# Nanobody substitutions at a site on dihydrodipicolinate reductase

A tryptophan, with a second one close by, marks the site studied here on dihydrodipicolinate reductase from Roseobacteraceae. The sequence shown may be a single domain of that protein. All structures and binding outcomes below were computed, and none came from an assay.

Target sequence: MSNRVAVTIAAAAALLVPQVAQAELKRIEDKSEFMQMVQGKTLSRPLVRLTVTADGRITGRGVTWDVTGSWDWKNGFFCRDLNWGGDDLGYNCQAVLANGSEMRFIADQGAGQSADFRLR

Starting nanobody: EVQLVESGGGLVQPGGSLRLSCAASGGTFSTYTMGWFRQAPGKEREFVAAIKVRYGSTAYADSVKGRFTISADNSKNTAYLQMNSLKPEDTAVYYCAKIGGGGHDDWGQGTLVTVSS

Computed backbone of the complex, before any changes:
């Protein structure tokens, strides 16, 4: 689900780059709102499917290797620990942004790199 | 920050072979899960192969099993895709990736492979 907005500036013949309307992502700071969005859904991206459950577990698969982990909600951040096929991906508290179909996790309390998932 | 640079693409006849390389920098290569994906004109990007560098364990798409081999050389921070018995259907832009599992993926720029007589 993508939204794109073309922005055209008249008369200048300046070749204006159309602006695309994107699905707006909202910062999610409330644990219950987060759970409402992920409950019963699969977080998916190419080769990765994860389930986040209310009991504080993360389960899933990346490529052919299992993902397991735990999570907690602390001070408005999704804080999780993951193992992927034997690799410890570490503990990290992440900012969560979402809309009805997409969720973005930004490492290091919003200062780090991001990972985008579809909610399915 | 991880940077990935592919090389080795080109034109090859059906039945031929080609080896792609992906040089990685910006981290500890032995801890990476490296992968190859491809995108043919008009098609969605598809998985080709992956390797957990530390463990040597591999995974392949069914369409390439027995013909392609992924490998990694820690001393050169480089992953490889050996492509044998190439078919016109293998024509695509091939992308190297560091697969994040539950986190961020890093991608190379792509290298074109054309299999044509």
């Amino acid at each position: 689900m993508s939204n794109r907005v073309a922005v055209t500036i008249a008369a200048a013949a300046a070749l204006l780059v159309p602006q695309v309307a994107q699905a707006e992502l909202k910062r999610i700071e409330d644990k219950s709102e987060f759970m409402q969005m992920v409950q019963g859904k699969t977080l998916s991206r190419p080769l990765v499917r994860l389930t986040v459950t209310a009991d504080g577990r993360i389960t899933g698969r990346g490529v052919t290797w299992d993902v397991t982990g735990s999570w907690d909600w602390k001070n408005g951040f999704f804080c999780r620990d993951l193992n992927w096929g034997g690799d410890d991906l570490g503990y990290n508290c992440q900012a969560v942004l979402a809309n009805g179909s997409e969720m973005r996790f930004i490492a290091d309390q919003g200062a780090g790199q991001s990972a985008d998932f579809r909610l399915r | 920050e991880v940077q990935l640079v592919e090389s080795g693409g080109g034109l090859v006849q059906p039945g031929g072979s080609l080896r792609l390389s992906c040089a990685a920098s910006g981290g500890t290569f032995s801890t990476y899960t490296m992968g190859w994906f491809r995108q043919a004109p008009g098609k969605e990007r598809e998985f080709v192969a992956a390797i957990k560098v530390r463990y040597g364990s591999t995974a392949y798409a069914d369409s390439v099993k027995g013909r392609f081999t992924i490998s990694a050389d820690n001393s050169k921070n480089t992953a490889y895709l050996q492509m044998n018995s190439l078919k016109p259907e293998d024509t695509a832009v091939y992308y190297c990736a560091k697969i994040g599992g539950g986190g961020h993926d890093d991608w190379g720029q792509g290298t074109l492979v054309t299999v044509s007589s």

Numbering is sequential along each chain and follows no antibody scheme. In the starting model, the binder's CDR1 and CDR2 lay against target Trp65 and Trp84, its framework covered target Leu47 and Val63, and its CDR3 reached target Arg45, Gln113 and Ser114. Each variant was made from, and compared with, the best design so far, called the reference.

## 1. Y55L

For binding to the target, Y55L was predicted to be neutral, and the reference was unchanged. Binder Tyr55, in CDR2, had rested against target Gly86 and hydrogen-bonded to its backbone. Leucine kept only the packing, which suggested that the bond contributed little.

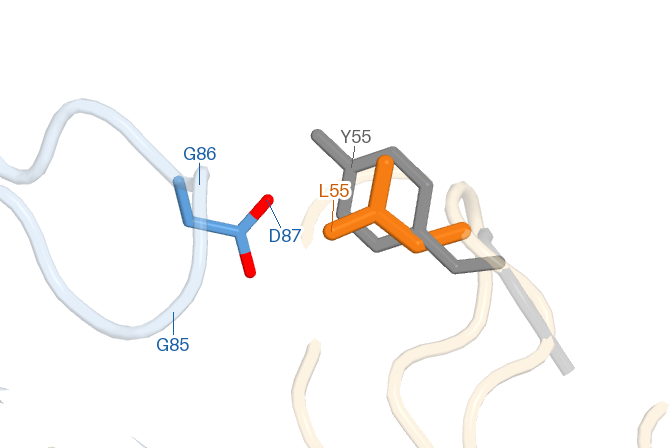
Y55L near target Gly85, Gly86 and Asp87, with the old side chain in gray, the new one in orange and target residues in blue. Dashes in these pictures mark polar contacts in a single prediction; the description keeps to bonds found in a majority of the models.

## 2. K52R

K52R rendered the binder less potent in the prediction and was dropped. Binder Lys52, in CDR2, lay against target Trp65, Trp84 and Gly85, bonded to the Trp84 backbone and formed a salt bridge with Asp87. Arginine kept these polar contacts and added a bond to the Gly85 backbone, but no longer packed against Trp84. Binder Tyr55 also lost its bond to target Gly86. The broader guanidinium group probably fitted less well despite carrying the same charge.

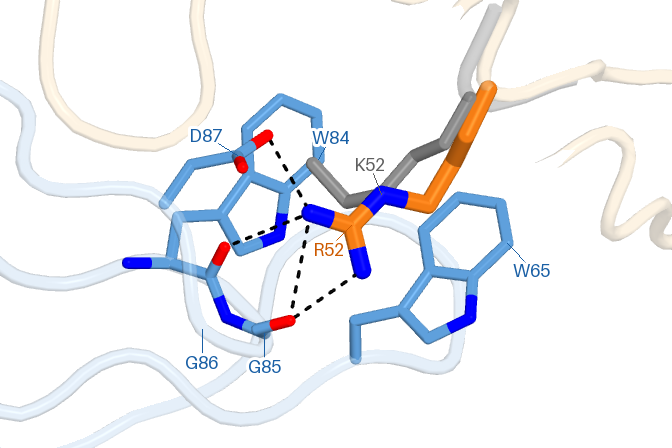
K52R among target Trp65, Trp84, Gly85 and Asp87.

## 3. D106S

All told, the D106S variant was predicted to bind more weakly, and it was discarded. Binder Asp106, in CDR3, had only grazed target Gln113, and serine made no stable contact. So small a change in contacts did not explain the loss.

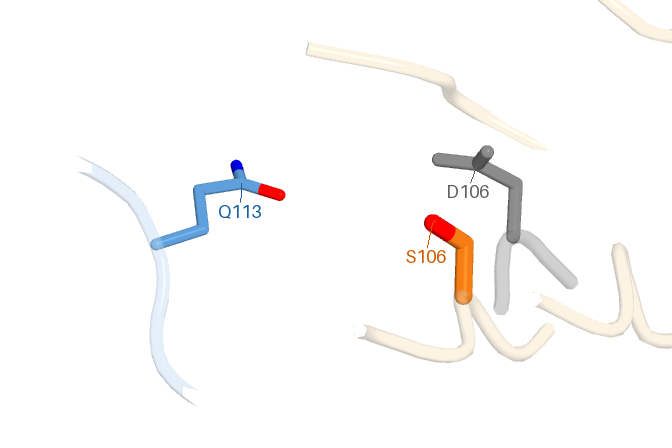
D106S beside target Gln113.

## 4. T58V

The predicted effect of T58V on binding was neutral, so the reference stood. Binder Thr58, in CDR2, and the similarly shaped valine both just brushed target Trp65. The threonine hydroxyl appeared to have no role at the interface.

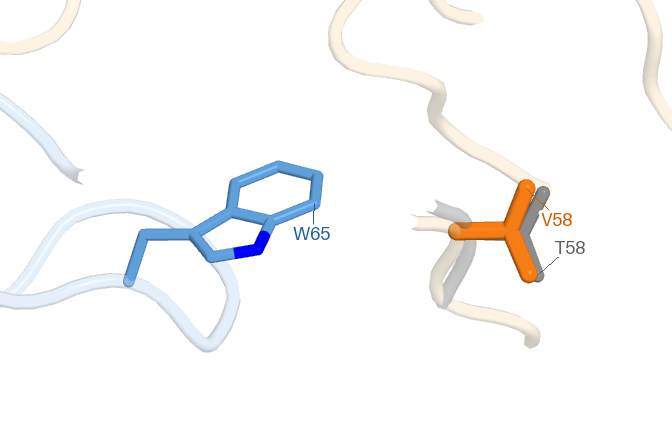
T58V beside target Trp65.

## 5. T33W

T33W made the binder far less potent in the prediction and was rejected. Binder Thr33, in CDR1, had nestled against target Trp65 and Trp84. With tryptophan, no binding arrangement could be modelled reliably, so its contacts were unknown. An indole was plausibly too large for the space beside the target's rings.

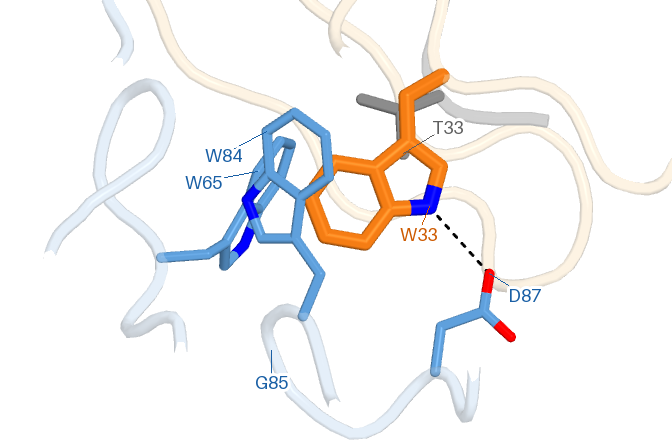
T33W with target Trp65, Trp84, Gly85 and Asp87.

## 6. I51N and A59R

Overall, the variant carrying I51N and A59R had weaker predicted binding and was not kept. At binder position 51, in CDR2, isoleucine and asparagine were both marginal to target Trp65. Nearby, binder Ala59 had touched target Thr64, whereas arginine also hydrogen-bonded to it and reached Trp65. These added contacts did not account for the decline, and this variant alone could not assign it to either substitution.

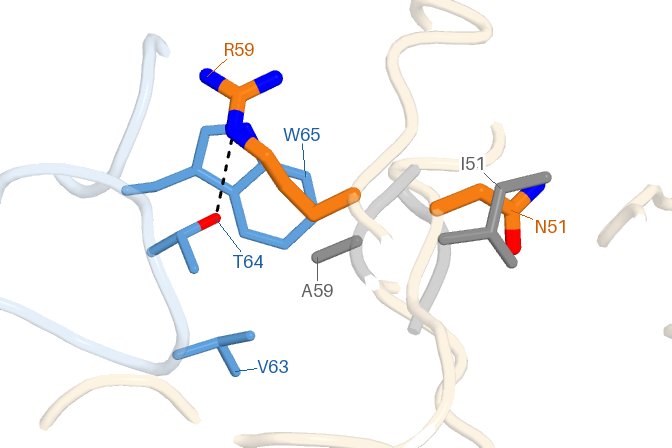
I51N and A59R near target Val63, Thr64 and Trp65.

## 7. S57L and G101R

Together, S57L and G101R were predicted to be highly detrimental, and neither was retained. In CDR2, binder Leu57 pressed against target Trp65, which serine had only skimmed. In CDR3, binder Gly101 had lightly touched target Val48 and Trp84, while arginine met Leu89. Binder His104 lost its bond to the target Ser114 backbone, and binder Asp105 its salt bridge with target Arg45. A long, charged side chain among nonpolar residues may have disturbed CDR3, although the substitutions were not separated.

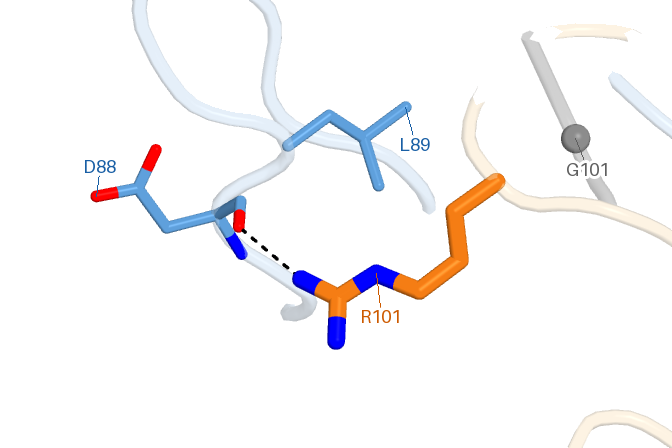
G101R near target Asp88 and Leu89, with the old binder laid onto the new pose.

## 8. T33S

T33S lowered the binder's predicted potency and was dropped. Serine at this CDR1 position still contacted target Trp84 but lost Trp65. Taken with T33W, this suggested a close size requirement, with the threonine methyl group helping to span the two rings.

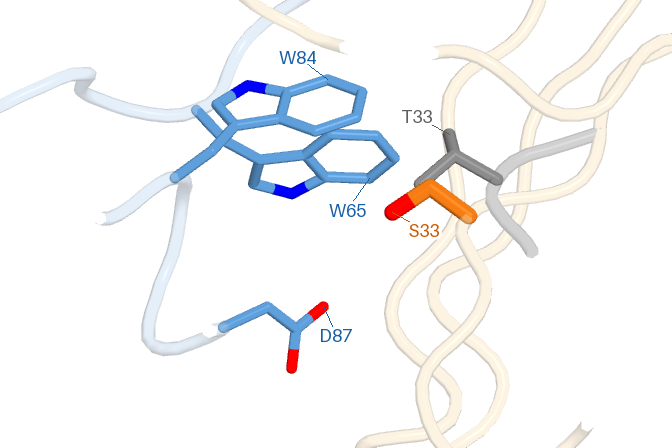
T33S with target Trp65, Trp84 and Asp87.

## 9. G101D and D106S

All told, the variant with G101D and D106S bound more weakly in the model and was discarded. In CDR3, binder Asp101 met target Leu89 instead of skimming Val48 and Trp84, and binder Ser106 again had no stable contact. The binder shifted on the target, losing the bond from its His104 to target Ser114 and the salt bridge from its Asp105 to target Arg45. Charge at position 101 may have been unwelcome, but D106S had been unfavorable by itself, so the aspartate's share was uncertain.

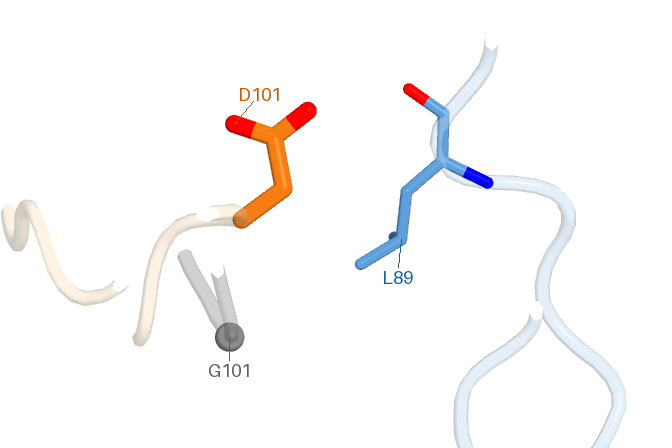
G101D beside target Leu89, with the old binder laid onto the new pose.

## 10. G103S

For binding to the target, G103S was predicted to be beneficial, and this variant became the reference. Glycine and serine at this CDR3 position both hydrogen-bonded through their backbone to target Arg45, so the contacts did not explain the gain. Serine, being less flexible, may have steadied the loop.

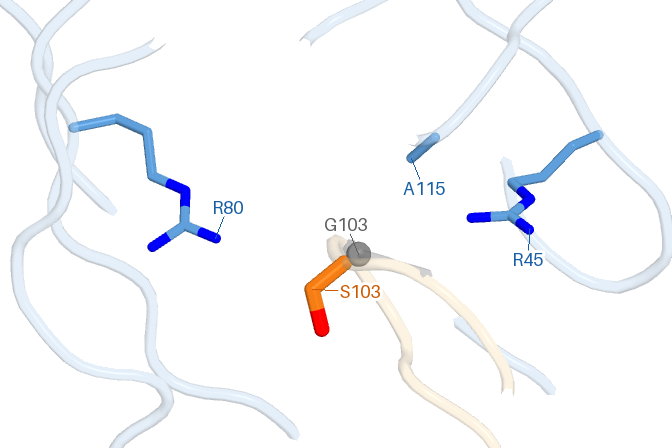
G103S near target Arg45, Arg80 and Ala115.

## 11. Y55L and H104N

Y55L with H104N rendered the binder more potent in the prediction, and both were carried forward. Binder Leu55 again kept the packing against target Gly86 without the hydrogen bond. In this reference, binder His104 had leaned on target Gln113. Asparagine instead lay along the target strand at Ala115 and Asp116, paired backbone to backbone with Ser114, and hydrogen-bonded to the backbones of Ser114 and Asp116 and to the Asp116 side chain.

Elsewhere, binder Lys52 gained packing with target Asp87, binder Ala59 reached target Trp65, and the backbone of binder Gly100 bonded to target Arg45. Since Y55L alone had been neutral, H104N was the likelier cause. Its compact amide can both donate and accept hydrogen bonds, which suits an exposed strand.

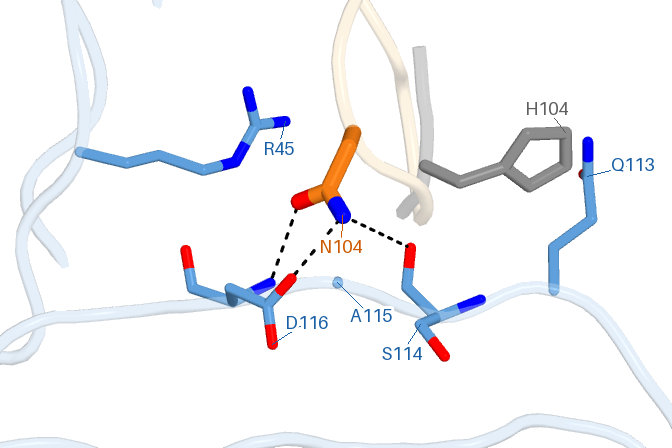
H104N with target Gln113, Ser114, Ala115 and Asp116.

## 12. K52I

On balance, the K52I variant was expected to bind more weakly, and lysine was retained. Isoleucine touched target Trp65 and Asp87 but lost the salt bridge and the contacts with Trp84 and Gly85. Binder Leu55 gained contact with target Asp87, while binder Thr33 lost target Trp65. Alongside K52R, this suggested that the position needed both the charge and the slender shape of lysine.

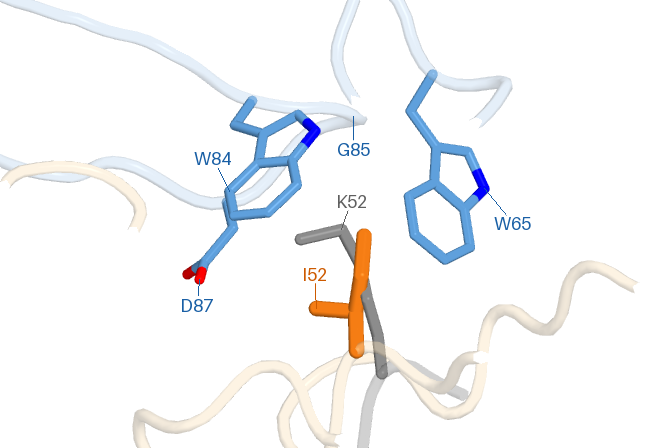
K52I among target Trp65, Trp84, Gly85 and Asp87.

## 13. I51N

On its own, I51N was predicted to be neutral and was not adopted. Either residue at this CDR2 position made only glancing contact with target Trp65. This pointed to A59R as the likelier liability in variant 6, although the reference had since changed.

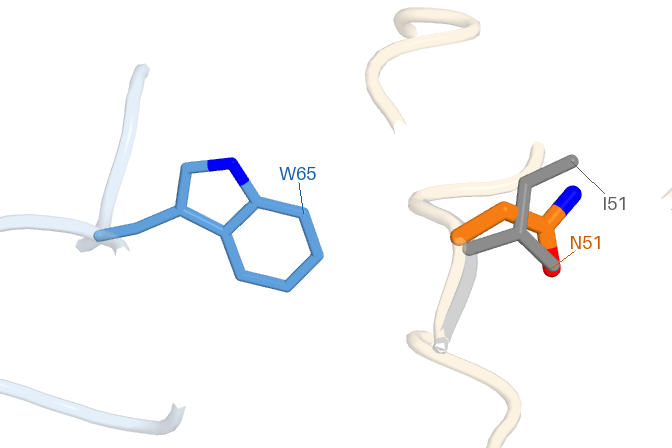
I51N beside target Trp65.

## 14. G101V

G101V raised the binder's predicted potency and produced a new reference. Binder Gly101 had only brushed target Trp84 and Leu89. Valine settled against both and against Val48, Leu50 and Val67, while its backbone bonded to target Arg45. Filling this hydrophobic pocket apparently outweighed the loss of the salt bridge between binder Asp105 and target Arg45. The pocket's nonpolar lining was also consistent with the poorer predictions for variants carrying arginine or aspartate here.

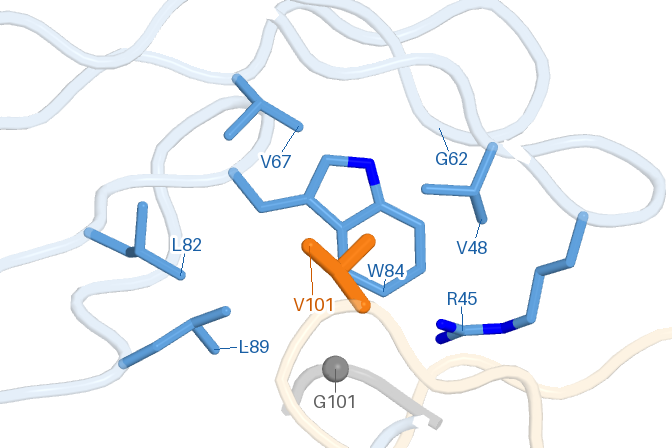
G101V among target Arg45, Val48, Val67, Trp84 and Leu89.

## 15. R54P and N104H

All told, the variant with R54P and N104H was predicted to bind far more weakly and was rejected. In the reference, binder Arg54, in CDR2, bonded to the target Gly86 backbone and formed a salt bridge with Asp87. Proline, which can do neither, scarcely reached Asp87. In CDR3, binder His104 kept the bonds to target Ser114 but lost Ala115 and Asp116. Both substitutions removed polar contacts, and the decline could not be divided between them.

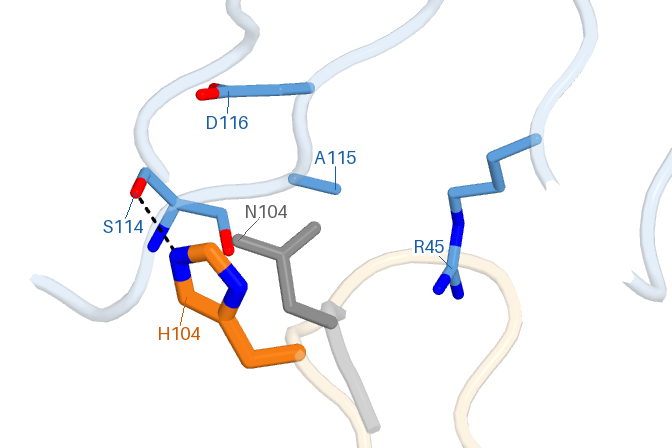
N104H with target Arg45, Ser114, Ala115 and Asp116.

## 16. N104F

For predicted binding, N104F was detrimental, so asparagine stayed. Phenylalanine lay against target Ser114 and preserved the backbone pairing, but lost the other hydrogen bonds and the packing with Ala115 and Asp116. Binder Val101 also lost touch with target Val48 and Leu89. Like histidine, this ring seemed unable to follow the strand as the small amide did.

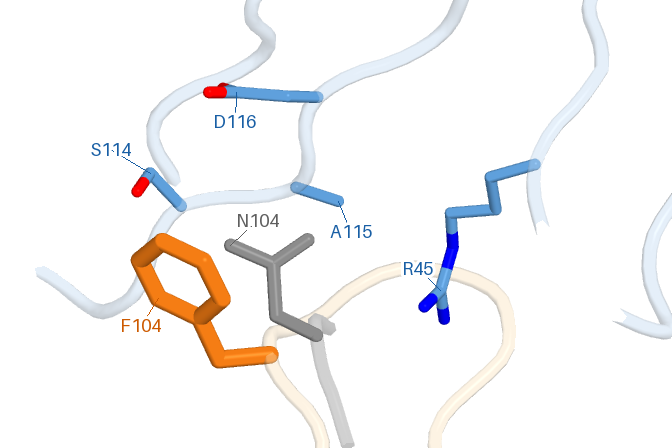
N104F with target Arg45, Ser114, Ala115 and Asp116.

## 17. L55S

L55S left the binder neither more nor less potent in the prediction, and leucine was kept. Serine gave up the packing against target Gly86 and made no other lasting contact. With tyrosine, leucine and serine all tolerated, this CDR2 position appeared peripheral.

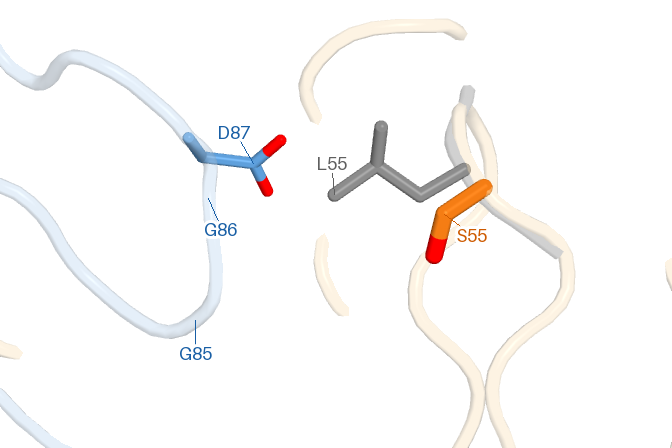
L55S near target Gly85, Gly86 and Asp87.

## 18. A59Y and S103N

Overall, the variant with A59Y and S103N bound no differently in the model, and the reference stood. In CDR2, binder Tyr59 kept alanine's contact with target Thr64 but exchanged Trp65 for Val63. In CDR3, binder Asn103 matched serine's backbone bond to target Arg45 and its packing against Gln113. Binder Lys52 lost its packing with target Asp87. Both substitutions seemed tolerated, although opposing effects could have cancelled.

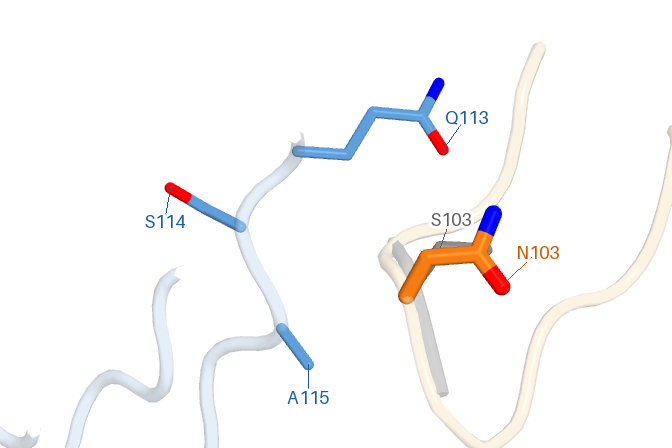
S103N near target Gln113, Ser114 and Ala115.

## Final design and site preferences

The best design was variant 14, carrying Y55L, G101V, G103S and H104N. Its interface was modelled with confidence, and its predicted binding was far stronger than that of the starting nanobody.

Final nanobody: EVQLVESGGGLVQPGGSLRLSCAASGGTFSTYTMGWFRQAPGKEREFVAAIKVRLGSTAYADSVKGRFTISADNSKNTAYLQMNSLKPEDTAVYYCAKIGVGSNDDWGQGTLVTVSS

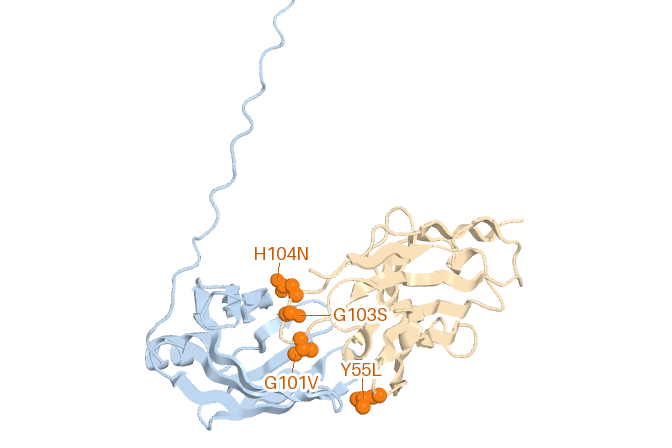
The final complex, with the target in pale blue, the binder in pale orange and the side chains that differ from the start as orange spheres.

In CDR3, the predictions favored a compact hydrophobic residue at binder position 101, where valine filled the pocket of target Val48, Leu50, Val67, Trp84 and Leu89. They favored asparagine at 104, bonding along target Ser114 to Asp116, and serine over glycine at 103. The backbone of binder residues 100, 101 and 103 engaged target Arg45.

Around target Trp65 and Trp84, the predictions favored threonine at binder position 33 and lysine at 52, the latter paired with target Asp87. Binder Arg54 shared that acidic partner, although it was never varied alone. Binder Phe37, Phe47, Ala50 and Ile99 supplied further nonpolar packing but were untested, while positions 51, 55 and 58 tolerated the changes tried.

The predictions argued against a larger or smaller residue at binder position 33, arginine or isoleucine at 52, rings at 104 and serine at 106. On evidence from paired substitutions only, they also discouraged charge at 101, arginine at 59 and proline at 54.